Scientist: The target is a cyclophilin-like fold protein from Parabacteroides: MKHLMALCVLTTIFSLASCGKDDVNATEPVVDTAHRLAIVIGSQTITATLYDNPTSRDFISRLPLTVDLNDYGGTEKVFTPSPELTTDNSPSGMNPQAGDIALFAPWGNIVIYYRNGTSSGSLIPIGRIENGINALNISGTILNVRFELTSVEP

The starting minibinder is: QIVFTEEDLEKFREIFEKFKKLKKNRAELLKHPELFEYVKELLSNPEFVKFMKKNFTYDEFREFFELVEQ

Structure prediction before any mutation:
Amino acid sequence: MKHLMALCVLTTIFSLASCGKDDVNATEPVVDTAHRLAIVIGSQTITATLYDNPTSRDFISRLPLTVDLNDYGGTEKVFTPSPELTTDNSPSGMNPQAGDIALFAPWGNIVIYYRNGTSSGSLIPIGRIENGINALNISGTILNVRFELTSVEP
Amino acid sequence: QIVFTEEDLEKFREIFEKFKKLKKNRAELLKHPELFEYVKELLSNPEFVKFMKKNFTYDEFREFFELVEQ
């Protein structure tokens, strides 16, 4: 739960952008943008914020990814990263709401809720959708979904 | 460190087939708390989860897991 510390660092560096001497070395990484995710489905883009925990950091280290998202129960779109993400030292347990992104630890899959789900002690919070959730409200499998960081471009 | 024997596998297959037939009747399953607790213990065992991933789909596992975790 160190979200606030990362925002403070970002805010300090970002305030220099209004100066007009934007060339201030750019030596400092933009930590807040490193925690932002784009989920691209055709011409639509979902934006999300990723939490700061060991499992989320492991997921970030795997990006970019292109995968198919399968549907579970009309409430989740899912895929299984390989190799499995670490679950060590991450919080577990949540009451999932539409927009939540989690790891379902027993199976090792990323689950993205587009409708409210059932509480579970085995869900590790990964992030939350900020915009574009309706792109997931499609029955069945969504092909060729791209996951990428919005601030870290190769 | 549970080693699955042929007897263990047959017992689990019997439990799973009963579970599939009774999934519409959760109230009946809950009348057997000792079975309910035994299955919860199995789901906490990594070797059992590996067995499930080898033999069943995510949908089957998730339905099973949700009925037990409640």
């Amino acid at each position: 739960m160190k979200h606030l510390m990362a925002l403070c660092v970002l805010t300090t560096i970002f305030s220099l952008a209004s100066c007009g001497k934007d060339d201030v070395n750019a030596t400092e990484p933009v930590v807040d943008t490193a925690h932002r995710l784009a989920i691209v489905i055709g011409s639509q883009t979902i934006t999300a914020t990723l939490y700061d925990n060991p499992t989320s950091r492991d997921f970030i280290s795997r990006l970019p990814l292109t995968v198919d998202l399968n549907d579970y129960g009309g409430t989740e779109k899912v895929f299984t990263p390989s190799p499995e993400l670490t679950t060590d030292n991450s919080p577990s347990g949540m009451n999932p709401q539409a927009g939540d992104i989690a790891l379902f630890a027993p199976w090792g899959n990323i689950v993205i809720y587009y409708r409210n789900g059932t509480s579970s002690g085995s869900l590790i919070p990964i992030g939350r959708i900020e915009n574009g959730i309706n792109a997931l409200n499609i029955s069945g499998t969504i092909l060729n979904v791209r996951f990428e960081l919005t601030s870290v471009e190769p | 460190q549970i080693v699955f024997t042929e007897e263990d596998l047959e017992k689990f297959r019997e439990i799973f087939e009963k579970f599939k037939k009774l999934k519409k009747n959760r109230a009946e399953l809950l009348k057997h708390p000792e079975l309910f607790e035994y299955v919860k213990e199995l789901l906490s065992n990594p070797e059992f989860v590996k067995f499930m991933k080898k033999n069943f789909t995510y949908d089957e596992f998730r339905e099973f897991f949700e009925l037990v975790e409640q």

Colleague: All structures and binding outcomes here are predictions from modeled complexes, not measurements.

Scientist: If we introduce M52→L/E63→D/F65→H into the binder, should we expect improvement?

Colleague: No, expect no meaningful change. On binder helix 5, D63 gains a hydrogen bond to target Y72 while E66 loses one. H65 still packs against target F104 and P106, though no longer S122.

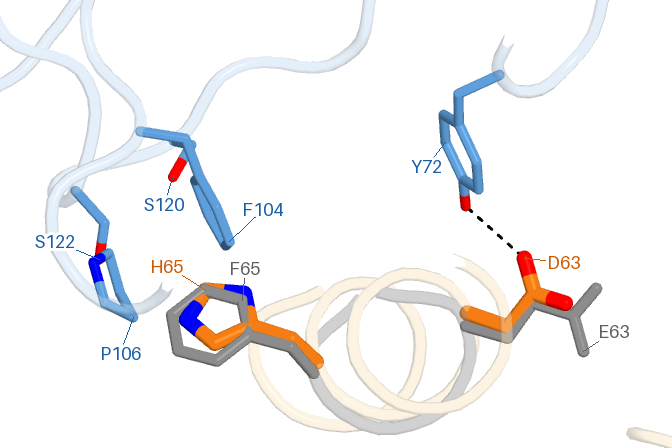
F65→H and E63→D near target Y72, F104 and P106, with old side chains gray, new ones orange and target residues blue. The close-ups each come from a single predicted structure, whose polar contacts are dashed; the discussion ignores those that don't recur across predictions.

Scientist: Would swapping the parent sequence for S44→T/D59→E/E63→D improve our hit?

Colleague: No, the prediction is a lateral move. The binder shifts, and the longer E59 rests against target Y72, but D63 again merely takes over E66's hydrogen bond. We keep the original.

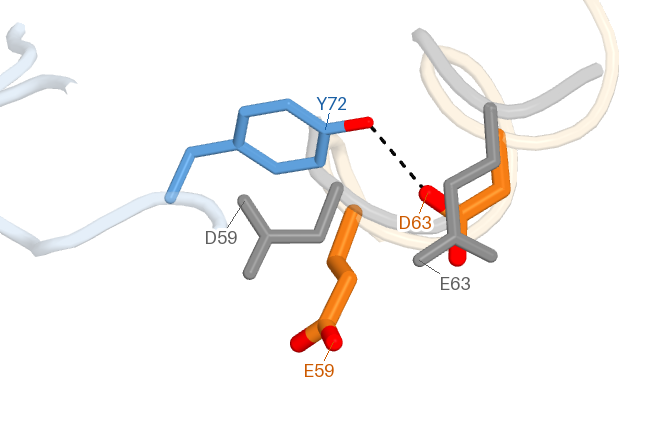
D59→E and E63→D beside target Y72, with the old binder overlaid on the new pose.

Scientist: What does P46→K/E63→D/E66→N do to binding?

Colleague: It enhances predicted binding. The pose shifts, and both D63 and N66 hydrogen-bond to target Y72. Neutral N66 also removes a negative charge near target E76, plausibly easing repulsion, though K46 in helix 4 could contribute without a stable contact. This becomes the parent sequence.

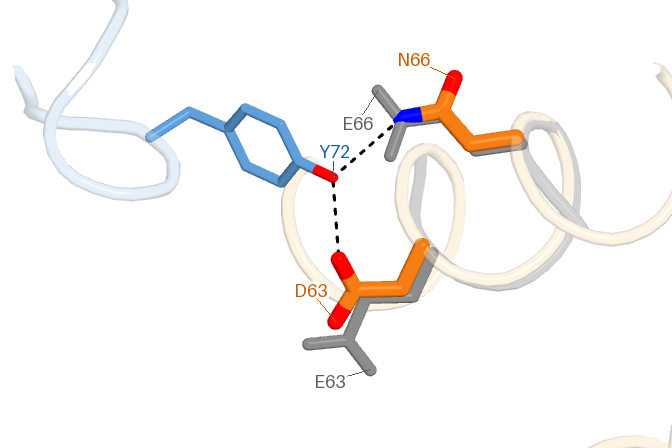
E66→N and E63→D beside target Y72.

Scientist: After K53→V/Y58→Q/F61→L/D63→M, does the binder attach better?

Colleague: No, far less well in the prediction, with no reliable placement. The parent's Y58 and F61 cover a hydrophobic patch around target F104 and W107, and K53 hydrogen-bonds to that tryptophan's backbone. Losing these together probably costs too much.

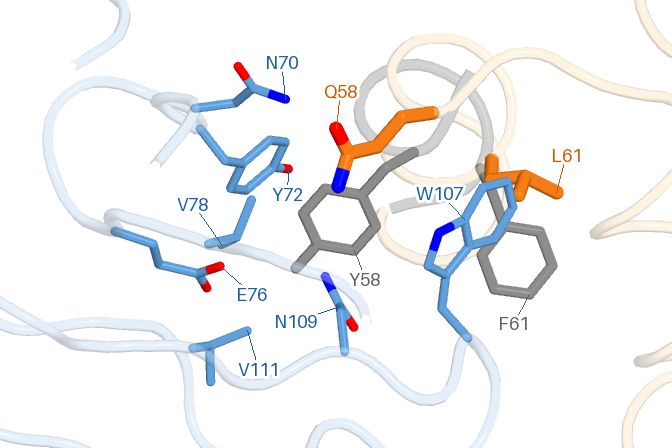
Y58→Q and F61→L overlaid on the earlier pose, near target Y72, V78 and W107.

Scientist: With M52→L/F65→L/E69→A, does it bind more or less avidly?

Colleague: Much less avidly, the model suggests. The binder shifts, and L65 holds only target F104, losing P106 and S122. Alanine cannot make E69's hydrogen bonds to the target's S120–G121 loop. New contacts from binder L43 and V49 to target P106 apparently don't compensate.

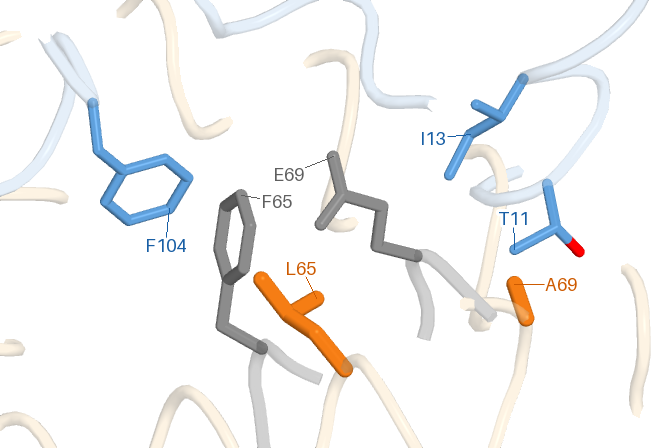
F65→L and E69→A with target T11, I13 and F104, the old binder overlaid on the new pose.

Scientist: Should we expect a gain from L22→G/S44→T/F51→R/D59→E?

Colleague: Yes, improvement is expected, though the contacts hardly explain it. G22 and R51 have no lasting target contact, T44 grazes target S122, and E59 packs against Y72 as D59 did. Binder K46 gains a hydrogen bond to target T87, while K53 loses its salt bridge to E84. This mutant is the new parent.

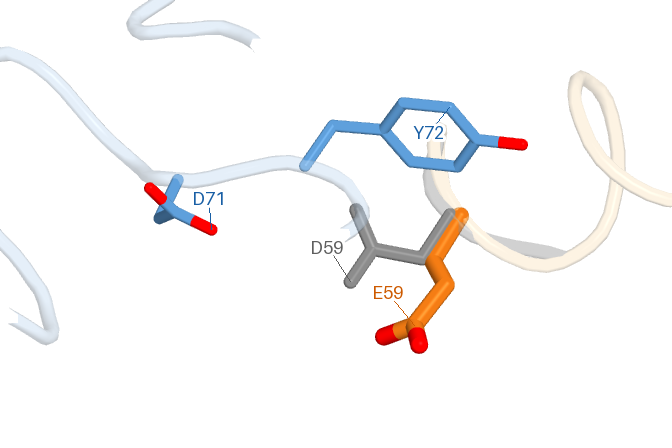
D59→E beside target D71 and Y72.

Scientist: Would trading the parent for F56→Y/T57→W/Y58→F/D63→V help?

Colleague: No, it's a large predicted setback, with no convincing complex. The substitutions remove the groups that hydrogen-bond to target E76 and Y72. They also add bulk to the binder loop beside target W107, which may crowd it.

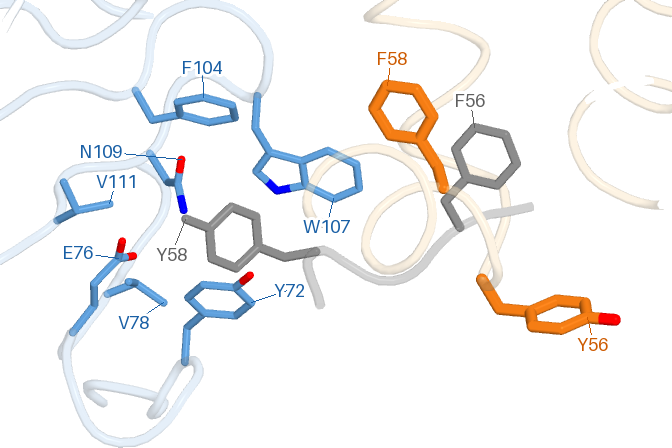
Y58→F and F56→Y overlaid on the earlier pose, near target E76 and W107.

Scientist: Explain the effect of F61→W/R62→Y/E69→T.

Colleague: It severely impairs predicted binding, leaving the pose uncertain. Tyrosine cannot replace R62's salt bridge to target E76, and T69 is shorter than the glutamate that reached target S120. Two larger rings may also overfill the space against target F104.

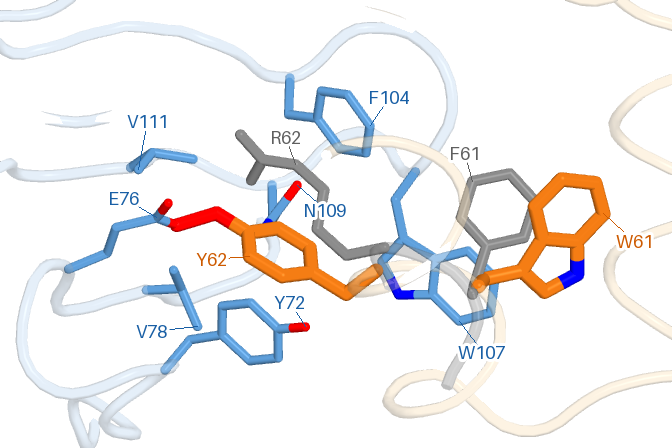
R62→Y and F61→W near target Y72, E76, F104 and W107.

Scientist: Does V49→F/Y58→R/F61→M attach better than the parent?

Colleague: No, it's predicted to attach far less well and finds no dependable pose. Flexible chains replace both rings that meet target W107, and one brings charge to a largely hydrophobic surface, a likely poor match.

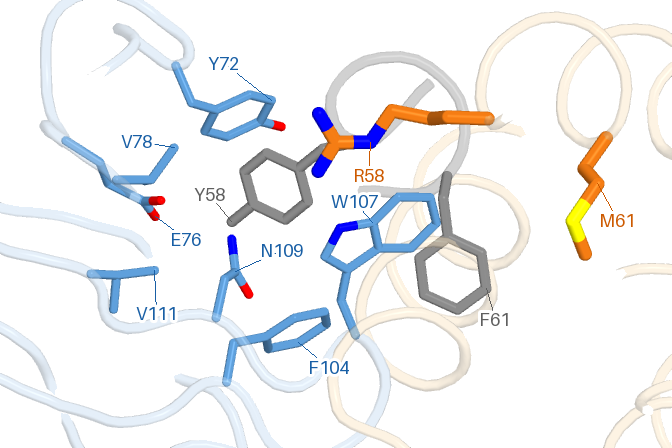
Y58→R and F61→M overlaid on the earlier pose, near target V78, F104 and W107.

Scientist: Is binding more or less avid after K53→R/Y58→F/E59→Q/R62→K?

Colleague: Less avid, by the prediction. Packing survives, and R53 forms a salt bridge with target E84. But F58 lacks the hydroxyl that bonded to target E76, and K62 engages neither E76 nor Y113. Leaving E76 without either partner may explain the decline.

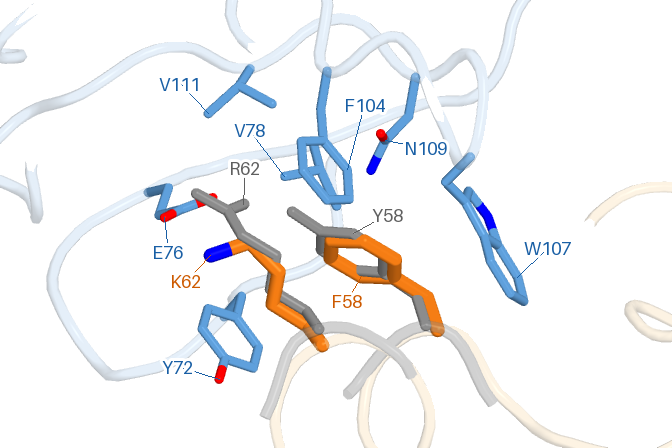
Y58→F and R62→K near target Y72, E76 and F104.

Scientist: If we introduce L43→I/R62→Q/E69→H, should the binder improve?

Colleague: No, expect little change. Q62 keeps its packing against target Y72 and F104 but loses the bonds to E76 and Y113, and H69 lets go of the target's S120 loop. New links from binder K50 to target E84 and Y58 to N109 may compensate. The parent stays.

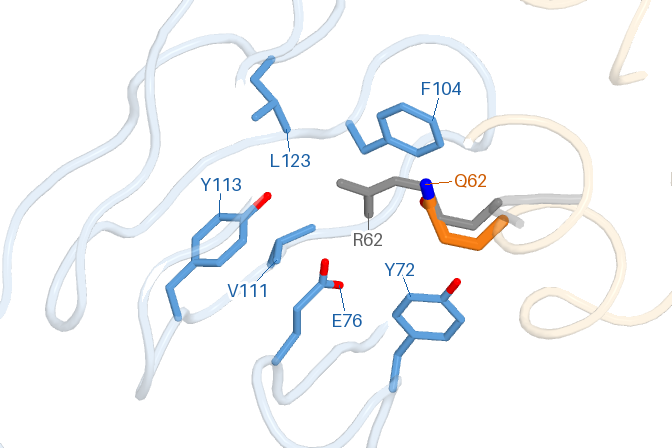
R62→Q near target Y72, E76, F104 and Y113.

Scientist: Would switching to K46→H/K53→I/T57→N improve our hit?

Colleague: No, the model gives a major setback. I53 still leans on target W107, but has no amine to bond with its backbone. H46 loses the hydrogen bond to target T87, and binder Y58 exchanges target E76 for N109. Removing two lysines near acidic target E84 may also hurt.

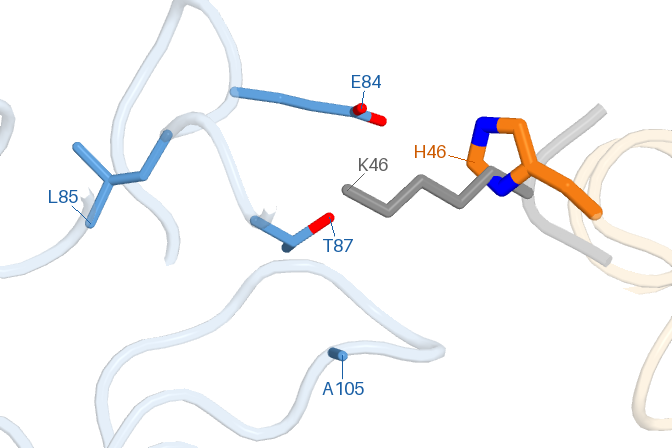
K46→H near target E84, T87 and A105.

Scientist: What does K53→Y/Y58→K/F61→V/R62→S do?

Colleague: It sharply impairs predicted binding, and no trustworthy pose emerges. All four positions lay against target F104 or W107. Valine and serine probably leave gaps, while K58 puts a charge where a ring sat.

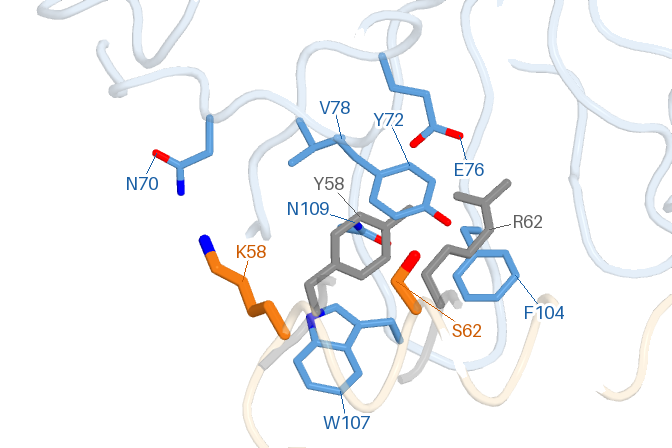
Y58→K and R62→S overlaid on the earlier pose, near target E76, F104 and W107.

Scientist: After F16→Y/V49→I/D63→E, does it attach better?

Colleague: No, it's modeled about as before. The larger I49 packs against target P106 and binder K53 regains target E84, but the hydrogen bonds from binder positions 63 and 46 disappear. We don't carry it forward.

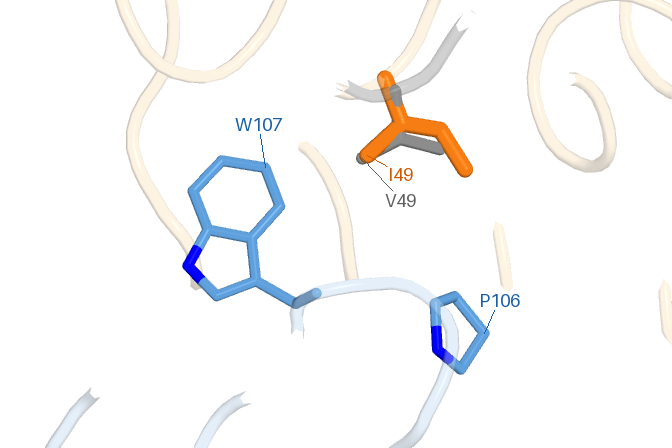
V49→I beside target P106 and W107.

Scientist: And with F56→W/Y58→I/F61→Y, more avid or less?

Colleague: Apparently neither; predicted binding is similar, so the parent stands. I58 loses target Y72, E76 and F104 but still covers V78, W107 and N109. Y61 preserves the ring against target F104, P106 and W107, and K53 regains E84. So position 58 can do without a ring, at least in this combination.

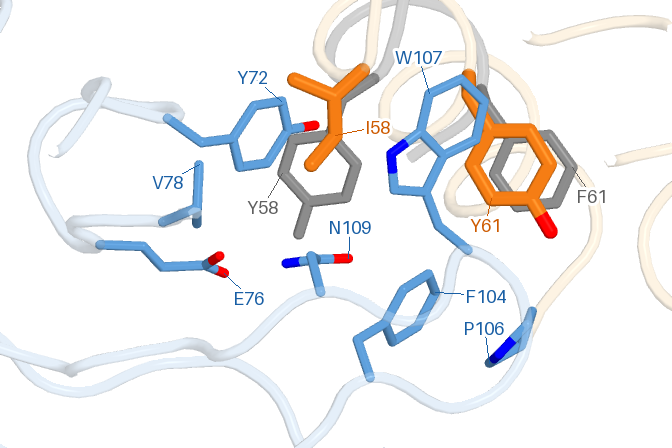
Y58→I and F61→Y near target V78, F104, P106 and W107.

Scientist: Should we expect improvement from Y58→F/D63→R/F65→L/E69→K?

Colleague: No, expect a steep decline, with no well-defined pose. Two acidic residues that hydrogen-bonded to target Y72 and S120 turn positive, while Y58's hydroxyl and F65's ring go. The blame can't be assigned to any one.

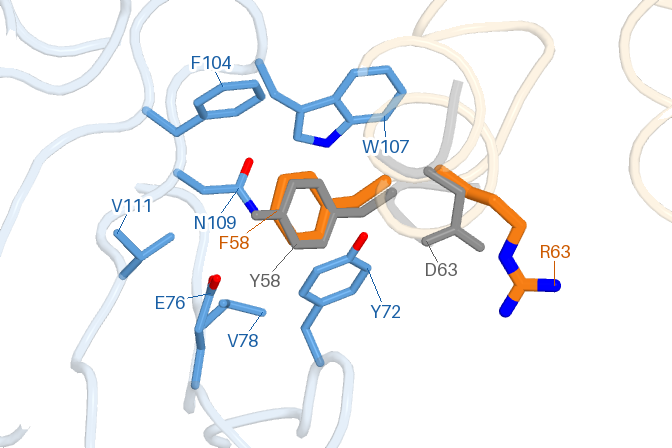
Y58→F and D63→R near target Y72, E76 and F104.

Scientist: Would F61→H/R62→M/F65→L be a better choice than the parent?

Colleague: No, it's a large predicted setback. H61 and L65 both lose target P106, M62 cannot pair with E76, and binder E69 leaves target S120. Since Q62 was tolerated without that salt bridge, I suspect the thinner packing matters more.

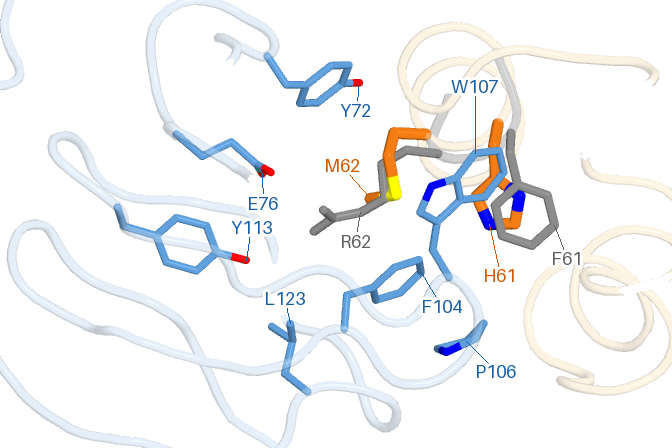
R62→M and F61→H near target E76, F104, P106 and W107.

Scientist: Explain what K24→I/Y38→F/L67→F does.

Colleague: It enhances predicted binding and becomes the parent. None of these residues holds a contact with the target, and binder K46 loses its bond to target T87, so the gain is unexplained. An effect on the binder's own fold is possible.

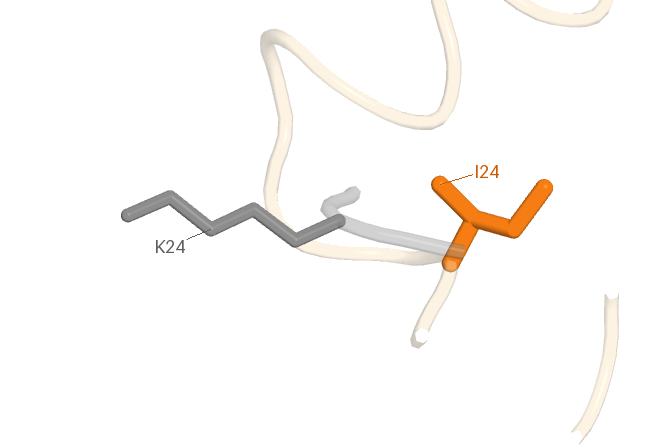
K24→I, with no target residue close enough to draw.

Scientist: Which design is best overall?

Colleague: That mutant, predicted to bind far better than the start, with a confidently modeled interface: QIVFTEEDLEKFREIFEKFKKGKINRAELLKHPELFEFVKELLTNKEFVKRMKKNFTYEEFRDFFNFVEQ

It combines P46→K/E63→D/E66→N, L22→G/S44→T/F51→R/D59→E and K24→I/Y38→F/L67→F.

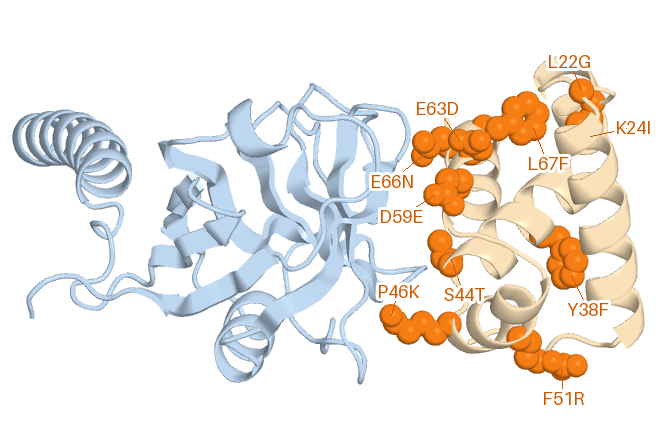
The final complex, target pale blue and binder pale orange, with side chains that differ from the start as orange spheres.

Scientist: What does this target want from a binder?

Colleague: The predictions favor hydrophobic packing from helix 5 across target V78, F104, P106 and W107. Binder Y58, F61 and F65 supply it, with I58/Y61 and H65 tolerated in particular mutants.

Around that patch, they favor polar partners: binder K46 and K53 for target E84 and the nearby backbone, and D63 with neutral N66 for target Y72. Binder R62 pairs with target E76 and Y113, and E69 with the S120 loop, though one mutant loses both at no clear cost.

They argue against leucine at binder position 65, charge at 58, non-aromatic side chains at 61 and uncharged ones at 53. Every such mutant is predicted to bind far worse, although each also carries other substitutions.